# Designing an antibody Fv against Prp

The target is the ribosomal processing cysteine protease Prp.

Target sequence: MIVVTMTQSSLTIDGHAARPAGVPAGNNIVCAAVSALTLTLIEGMRAVAGMRIDTEERDGRIRIGWMQMNEKGRALLDTWLIGIQNIRDSYGEITIL

Starting Fv, numbered sequentially along each chain: VH: EVQLVESGAEVKKPGSSVKVSCKASGDSLSSSAVSWVRQAPGQGLEWMGGISPSRVFANYAQKFQGRVTITADESTSTAYMELSSLRSEDTAVYYCARIQPIKSPSGNYGYTMDVWGQGTTVTVSS VL: QSALTQPASVSGSLGQSVTISCTGSSSDVGGRMDVSWYQQHPGKAPNLMIYDEDKRSGVSNRFSGSKSGNTASLTISGLQAEDEADYYCSSSGVLFRTVFGGGTKLTVL

Backbone model:
């Protein structure tokens, strides 16, 4: 079960671990999809939106924090949530708080 | 200038569904997201969900996920909220509101609800 | 989304000032809170008064918003009888998800 928690200035994905190369995809399709979207979000916020963000990953938790949210970052983050909801609607295993 | 006019009061039995409409008059809603917010008697405001400007994507509070459906008809400038499997705890006033993107003096890009409907009272009783 | 905490009630006499607080949870990414403030009279829809520190057009200069850390505040000076209402803060999240504070009843004595 993956739990997504959001505040005005942070995003936490709990119960997730990145799938290493060589791990069978059948056991971790949801984790792989969430990881791909989340890594893309992180790089997009930095490279496309020009945001300063802090990231932390440990023990199946990914946390992203920011001090200011610009228009490009808002669009990236809103798009990311659309993708997460599509994964949930297709496979379950995600709770969005 | 946009005004939001909601449908009339409803009395429903437990287990049934209610569908509240929210019609824009004056300016169109075609470029604005619409939220639904409810307020039980003597209680505070509770966000239920909203529908994107494109009208093809809805976003719901976890509490209502699976019971609420939010839709819109662009041709009539009308948004709808349908709540199923009604319980007495769903007795409330249901508001629609236009969501406006806004940049704060702090420099943050966010959203606020700048235009509200008059509210629709839904009473769920045996 | 984190809860927003408001006092349940606040009171003041005519002509005095009152402040209504809206506190988010502690945040390890900083404490800049941009909230909306809504006024709701009995039987009426909420009305947007302030976003962050900017008043809506037509809102009296007696109303002002401020913030420090993870707390936003609404200050009403020169209290008048019509200021008696419920006041809500709210914050917006990802994809227009919204959290409201519990609301504060203002009584004008």
């Amino acid at each position: 079960m993956i739990v997504v928690t959001m505040t005005q200035s942070s995003l936490t994905i709990d119960g997730h671990a990145a799938r290493p190369a060589g791990v069978p995809a059948g056991n971790n399709i949801v984790c792989a999809a969430v990881s791909a979207l989340t890594l893309t979000l992180i790089e997009g916020m930095r490279a496309v939106a020009g945001m300063r963000i802090d990231t932390e990953e440990r023990d199946g938790r990914i946390r992203i924090g920011w001090m200011q949210m610009n228009e490009k970052g808002r669009a990236l983050l809103d798009t990311w949530l659309i993708g997460i909801q599509n994964i949930r609607d297709s496979y379950g295993e995600i709770t969005i708080l | 200038e946009v005004q939001l006019v909601e449908s009339g009061a409803e009395v429903k039995k437990p287990g049934s569904s209610v569908k509240v409409s929210c019609k824009a008059s004056g300016d169109s809603l075609s470029s604005s997201a619409v939220s639904w917010v409810r307020q039980a008697p003597g209680q505070g405001l509770e966000w239920m969900g909203g529908i994107s400007p494109s009208r093809v994507f809805a976003n719901y509070a976890q509490k209502f996920q699976g019971r609420v459906t939010i839709t819109a008809d662009e041709s009539t400038s009308t948004a709808y909220m349908e709540l199923s499997s009604l319980r007495s705890e769903d007795t409330a006033v249901y508001y629609c509101a236009r969501i406006q993107p806004i940049k704060s003096p702090s420099g943050n890009y966010g959203y606020t609800m700048d235009v509200w409907g008059q509210g629709t009272t839904v009473t769920v009783s045996s | 989304q984190s809860a927003l905490t408001q006092p349940a009630s606040v009171s003041g006499s005519l002509g005095q000032s009152v402040t209504i607080s809206c506190t988010g949870s502690s945040s390890d990414v900083g404490g800049r809170m941009d909230v909306s403030w809504y006024q709701q009279h009995p039987g009426k829809a909420p009305n947007l008064m302030i976003y962050d520190e900017d008043k809506r057009s037509g809102v009296s200069n007696r109303f002002s918003g401020s913030k420090s850390g993870n707390t936003a505040s609404l200050t009403i000076s020169g209290l008048q009888a019509e200021d008696e209402a419920d006041y809500y803060c709210s914050s917006s999240g990802v994809l227009f998800r919204t959290v409201f504070g519990g609301g504060t009843k203002l009584t004008v004595l």

All structures and binding outcomes here are computed predictions, not laboratory measurements.

## Design 1

I'm tempted to drop heavy-chain S106G with light-chain D34V from the panel. Would that mean missing a better binder?

Prediction: No, drop it; predicted binding declines sharply. In the parent sequence, the backbones of heavy-chain S106 and light-chain D34 hydrogen-bond to target Q68 and Q8, respectively. The mutant cannot be placed reliably on the target, so contacts cannot show which mutation is responsible.

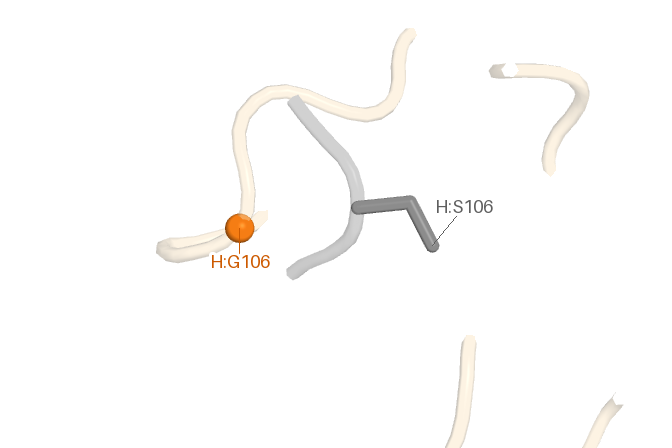
Heavy-chain S106G is overlaid on the parent's pose, old side chain gray and new orange, with no target residue (otherwise blue) near enough to draw. Throughout, dashed lines are the polar contacts of just the one model drawn; the text counts only contacts that most of the models share.

## Design 2

Is heavy-chain F57I with light-chain D34I predicted to strengthen or weaken binding?

Prediction: It is predicted to weaken it greatly. Heavy-chain F57 originally rests against target I82 and Q85, while the mutant has no dependable pose. Both designs so far put a branched hydrophobic residue at light-chain 34, which hints that this position prefers aspartate, though neither isolates it.

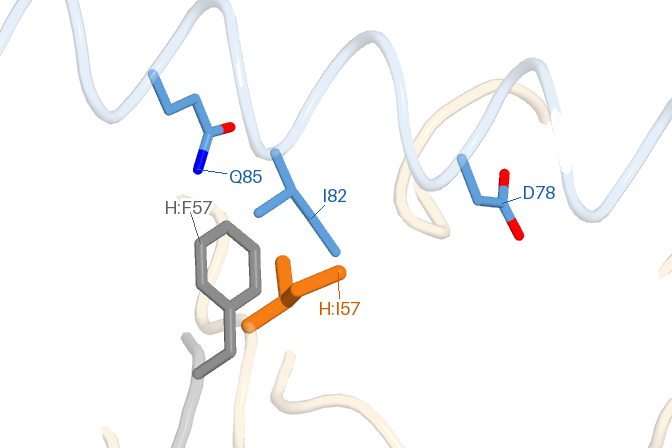
Heavy-chain F57I is overlaid on the parent's pose beside target D78, I82 and Q85.

## Design 3

After light-chain D28N/G30Q/R97L, how well is this antibody expected to bind?

Prediction: Probably less well than before. Light-chain Q30 gains packing against target S9 and M67, and position 28 makes no lasting contact either way. Light-chain L97 gives up the arginine's glancing contacts, including those with target M6 and I96. These modest changes do not clearly explain the decline.

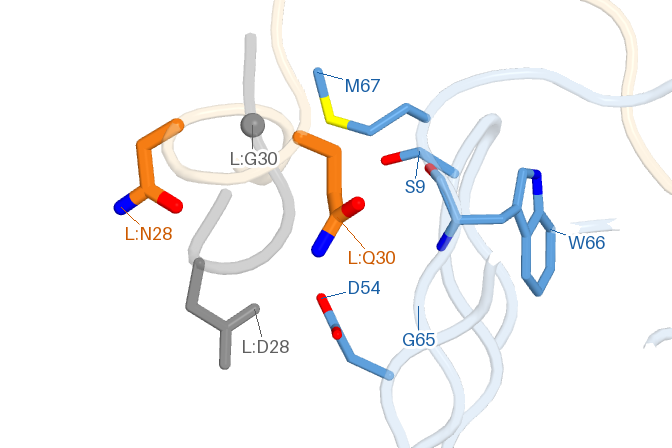
Light-chain D28N/G30Q appears near target S9, W66 and M67, with the parent overlaid on the new pose.

## Design 4

Should I prioritize heavy-chain A58T with light-chain G93L when choosing which binders to make?

Prediction: Yes, prioritize it; predicted binding rises. Light-chain L93 keeps the backbone hydrogen bond to target R74 and adds packing against target M6, T7 and Q8, plausibly filling space that glycine leaves empty. Heavy-chain T58 turns a faint contact with target Q85 into a backbone hydrogen bond. Either mutation may contribute, and this design becomes the parent sequence.

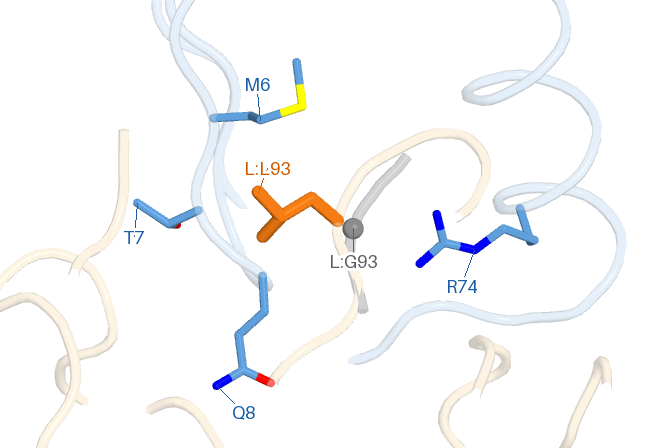
Light-chain G93L is shown with target M6, T7, Q8 and R74.

## Design 5

In the computational model, does light-chain D28N/R32E tighten or loosen the complex?

Prediction: Neither; modelled binding is about the same. In the current parent, light-chain D28 hydrogen-bonds to target T7 and S9. Asparagine preserves both bonds, suggesting that they need polarity more than charge. Light-chain 32 only grazes target Q8 with either charge. Neither mutation is kept.

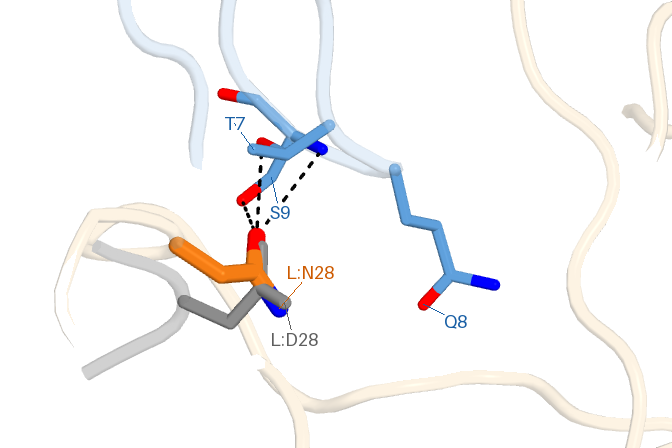
Light-chain D28N is shown with target T7, Q8 and S9.

## Design 6

Would dropping heavy-chain F57T with light-chain R97M mean missing a better binder?

Prediction: No, it is expected to bind about the same. Heavy-chain T57 still meets target I82 but loses Q85, which gains a hydrogen bond from heavy-chain N59. Light-chain M97 retains packing on target M6 without the arginine's bond to the target I96 backbone. Gains and losses may cancel, and the parent sequence stays.

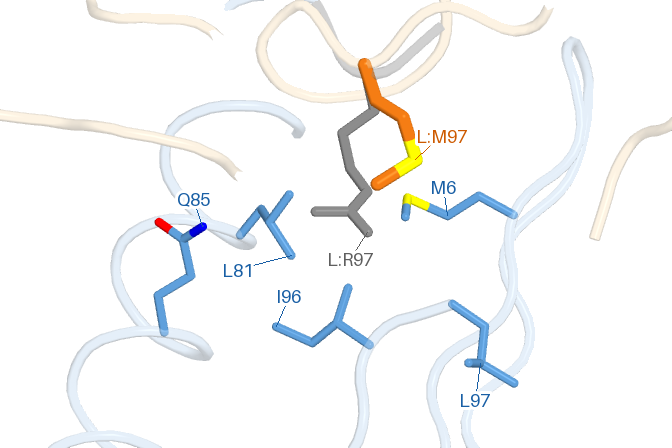
Light-chain R97M is shown with target M6, L81, Q85, I96 and L97.

## Design 7

Is heavy-chain N108T with light-chain S92G predicted to strengthen or weaken binding?

Prediction: It is predicted to weaken it. Heavy-chain N108, in CDR-H3, lies against target Q68 and hydrogen-bonds to the M69 backbone. Threonine only brushes them, perhaps because its hydroxyl lacks the amide's reach. Light-chain 92 makes little contact either way, although glycine could make its loop more flexible.

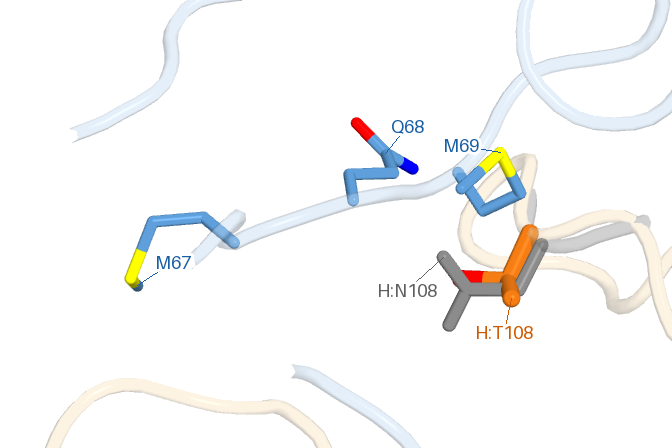
Heavy-chain N108T is shown with target M67, Q68 and M69.

## Design 8

After light-chain L95I/R97Y, how well is this antibody expected to bind?

Prediction: Probably less well than before. Light-chain I95 holds on to target D78 but loses the leucine's packing against helix residues L81 and I82. Light-chain Y97 contacts target L97 instead of M6 and I96. Reduced hydrophobic contact is a plausible cause, with neither mutation singled out.

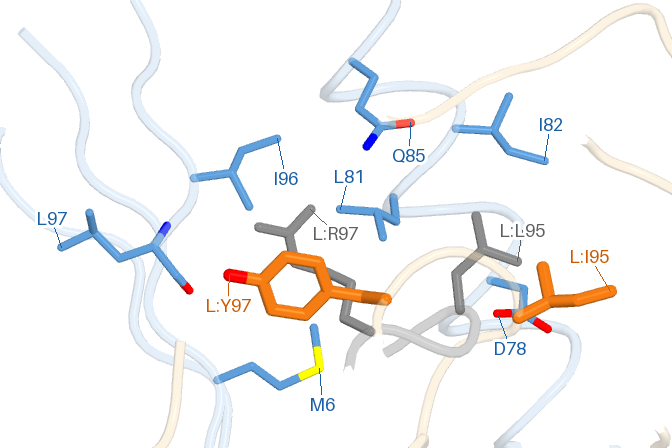
Light-chain L95I/R97Y is shown with target M6, D78, L81, I82 and L97.

## Design 9

Should I prioritize heavy-chain S106Q/Y109G?

Prediction: No, deprioritize it; predicted binding falls. Heavy-chain Y109 spreads across target N70, E71 and R74, and its backbone hydrogen-bonds to target M69 and R74. Glycine leaves only a faint contact with R74, while heavy-chain Q106 loses the bond to target Q68. Together these losses probably loosen the hold of CDR-H3.

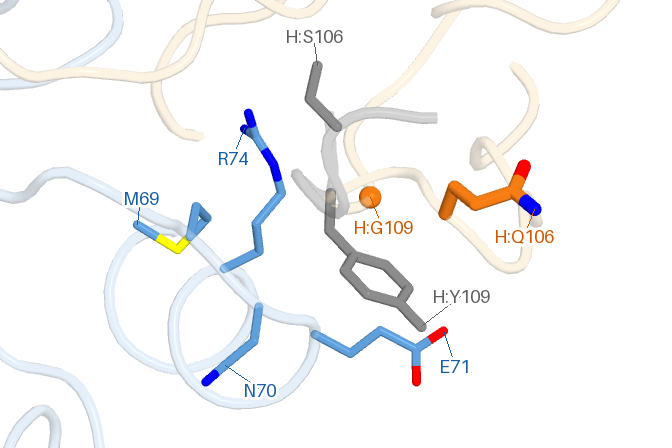
Heavy-chain S106Q/Y109G is shown with target M69, N70, E71 and R74.

## Design 10

In the model, does heavy-chain Y111L with light-chain D28I tighten or loosen the complex?

Prediction: It loosens the modelled complex greatly, leaving no reliable pose. In the parent, heavy-chain Y111 leans on target R74 and hydrogen-bonds to D78, while light-chain D28 bonds to target T7 and S9. Neither new side chain can form hydrogen bonds, which may explain the result.

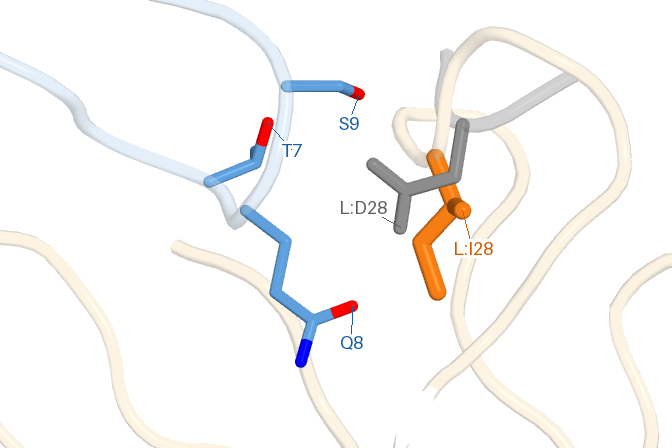
Light-chain D28I is shown with target T7, Q8 and S9.

## Design 11

I'm tempted to drop heavy-chain S106P/G107N. Would I miss a better binder?

Prediction: No, drop it; predicted binding declines steeply. Both original residues hydrogen-bond to target Q68 through their backbones. Heavy-chain N107 makes its own bond to Q68, but those two disappear, and neighboring N108 loses its hold on target Q68 and M69. Adding proline while removing glycine restricts the backbone and may reshape the loop.

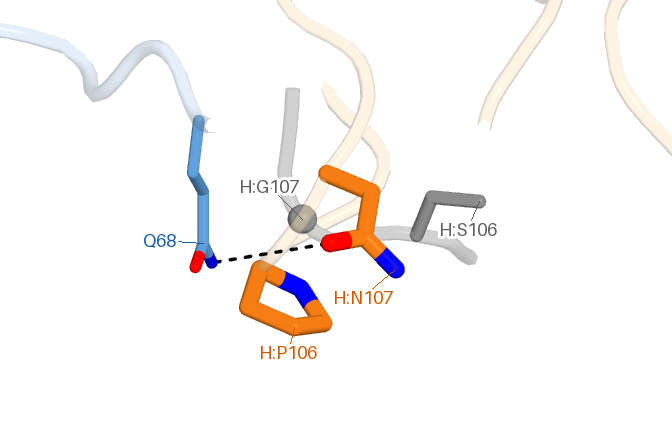
Heavy-chain S106P/G107N is shown with target Q68.

## Design 12

Is heavy-chain N108Y with light-chain V94W predicted to strengthen or weaken binding?

Prediction: It is predicted to weaken it severely, and no trustworthy pose emerges. In the parent, light-chain V94 nestles against target M6, L77 and L81, where tryptophan may be too large. Heavy-chain N108Y also removes the amide that bonds to the target M69 backbone, so either mutation could be responsible.

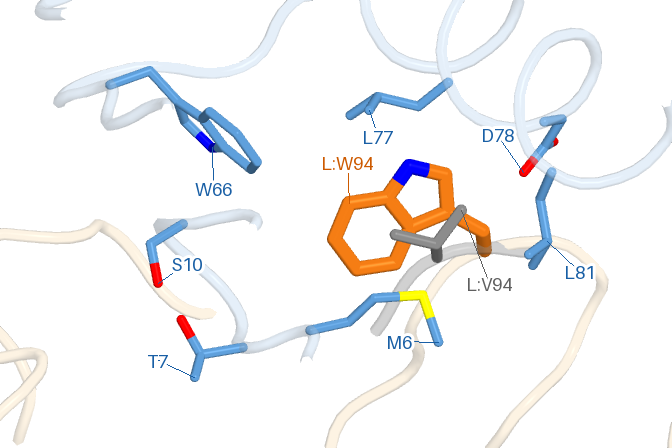
Light-chain V94W is shown with target residues including M6, W66, L77 and L81.

## Design 13

After heavy-chain N108M with light-chain S27Q, how well is this antibody expected to bind?

Prediction: Probably much less well. Heavy-chain M108 still lies against target Q68, but its nonpolar side chain loses the bond to the M69 backbone. Light-chain 27 only skims target T7, S10 and R63 before and after, making the lost bond the likelier, though unproven, cause.

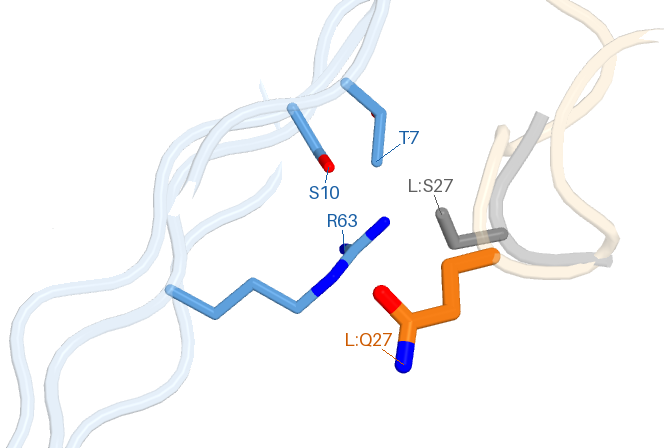
Light-chain S27Q is shown with target T7, S10 and R63.

## Design 14

Should I prioritize heavy-chain N108D with light-chain L95I?

Prediction: No, deprioritize it; predicted binding falls sharply. Heavy-chain D108 keeps a bond to the target M69 backbone but loses packing on Q68. Light-chain I95 this time retains target D78, L81 and I82. The contacts do not explain so large a drop, though the added charge might contribute.

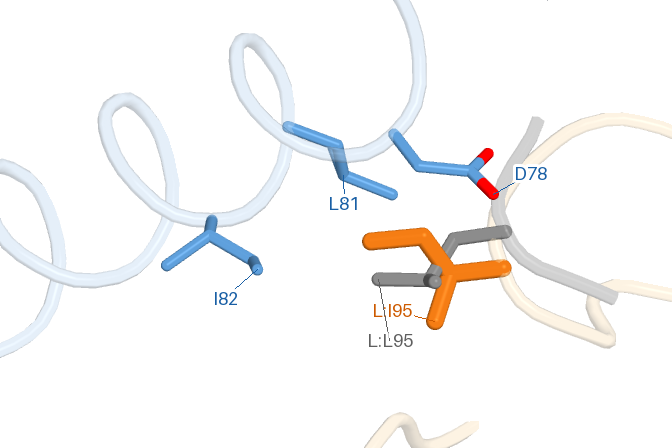
Light-chain L95I is shown with target D78, L81 and I82.

## Design 15

In the model, does heavy-chain F57I with light-chain M33I/V94A tighten or loosen the complex?

Prediction: It tightens the modelled complex and becomes the parent sequence. Heavy-chain I57 keeps target I82 but loses Q85, light-chain A94 keeps target L77 and L81 but loses M6, and light-chain 33 stays peripheral. Light-chain D28 gains a bond to the target S9 backbone, yet the contacts offer no clear explanation. That heavy-chain F57I is tolerated here casts more suspicion on light-chain D34I in Design 2.

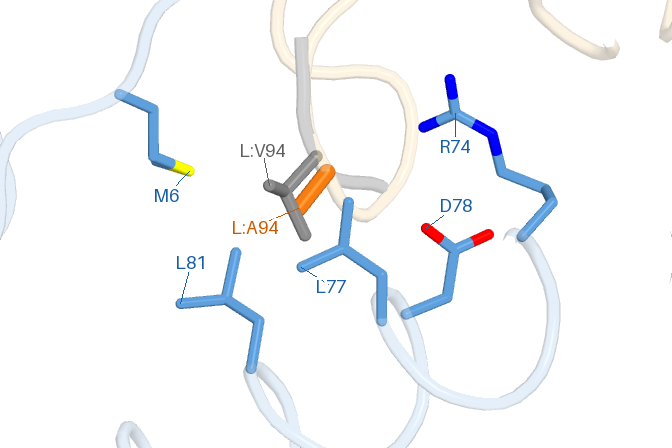
Light-chain V94A is shown with target M6, R74, L77, D78 and L81.

## Design 16

I'm tempted to drop heavy-chain N59T/G110D. Would I miss a better binder?

Prediction: Yes, keep it; it is predicted to bind better. Heavy-chain T59 hydrogen-bonds to target Q85, which the asparagine only brushes. Heavy-chain D110 replaces glycine's slight contact with a salt bridge to the positively charged target R74. Both plausibly help, and both are carried forward.

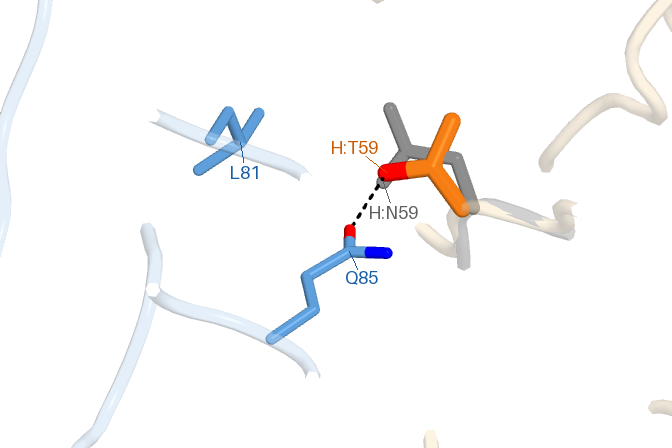
Heavy-chain N59T is shown with target L81 and Q85.

## What the predictions favor

Design 16 is the best overall, with far better predicted binding than the start. It carries heavy-chain F57I/A58T/N59T/G110D and light-chain M33I/G93L/V94A.

Final sequence: VH: EVQLVESGAEVKKPGSSVKVSCKASGDSLSSSAVSWVRQAPGQGLEWMGGISPSRVITTYAQKFQGRVTITADESTSTAYMELSSLRSEDTAVYYCARIQPIKSPSGNYDYTMDVWGQGTTVTVSS VL: QSALTQPASVSGSLGQSVTISCTGSSSDVGGRIDVSWYQQHPGKAPNLMIYDEDKRSGVSNRFSGSKSGNTASLTISGLQAEDEADYYCSSSLALFRTVFGGGTKLTVL

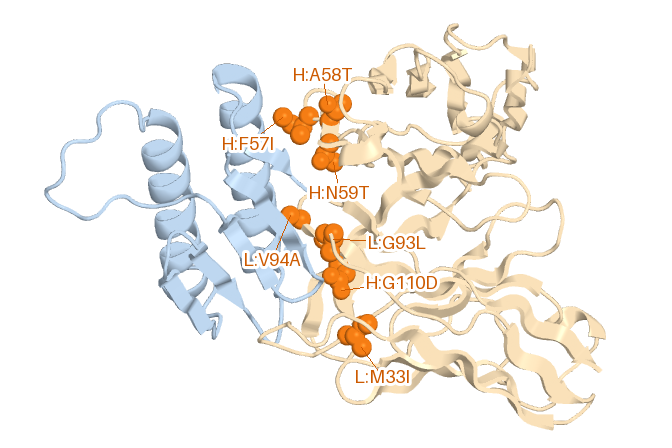
The final complex shows the target in pale blue, the binder in pale orange and the mutated side chains as orange spheres.

Along the target helix, the predictions favor aspartate at heavy-chain 110 facing target R74, flanked by tyrosines at 109 and 111, the latter reaching target D78. Threonines at heavy-chain 58 and 59 suit target Q85. The hydrophobic patch of target M6, L77, L81 and I82 is served by leucines at light-chain 93 and 95, a small residue between them, and isoleucine at heavy-chain 57.

At target Q68 and M69, the predictions favor keeping heavy-chain S106, G107 and especially N108, since every design replacing that asparagine fares worse. Near target T7 to S9, they favor a polar residue at light-chain 28 and aspartate at 34.

Because mutations always come in groups here, these preferences are inferences. The predictions argue against hydrophobic replacements at light-chain 28 and 34, a bulky residue at light-chain 94, and changes that stiffen heavy-chain 106 and 107 or remove the nearby tyrosines.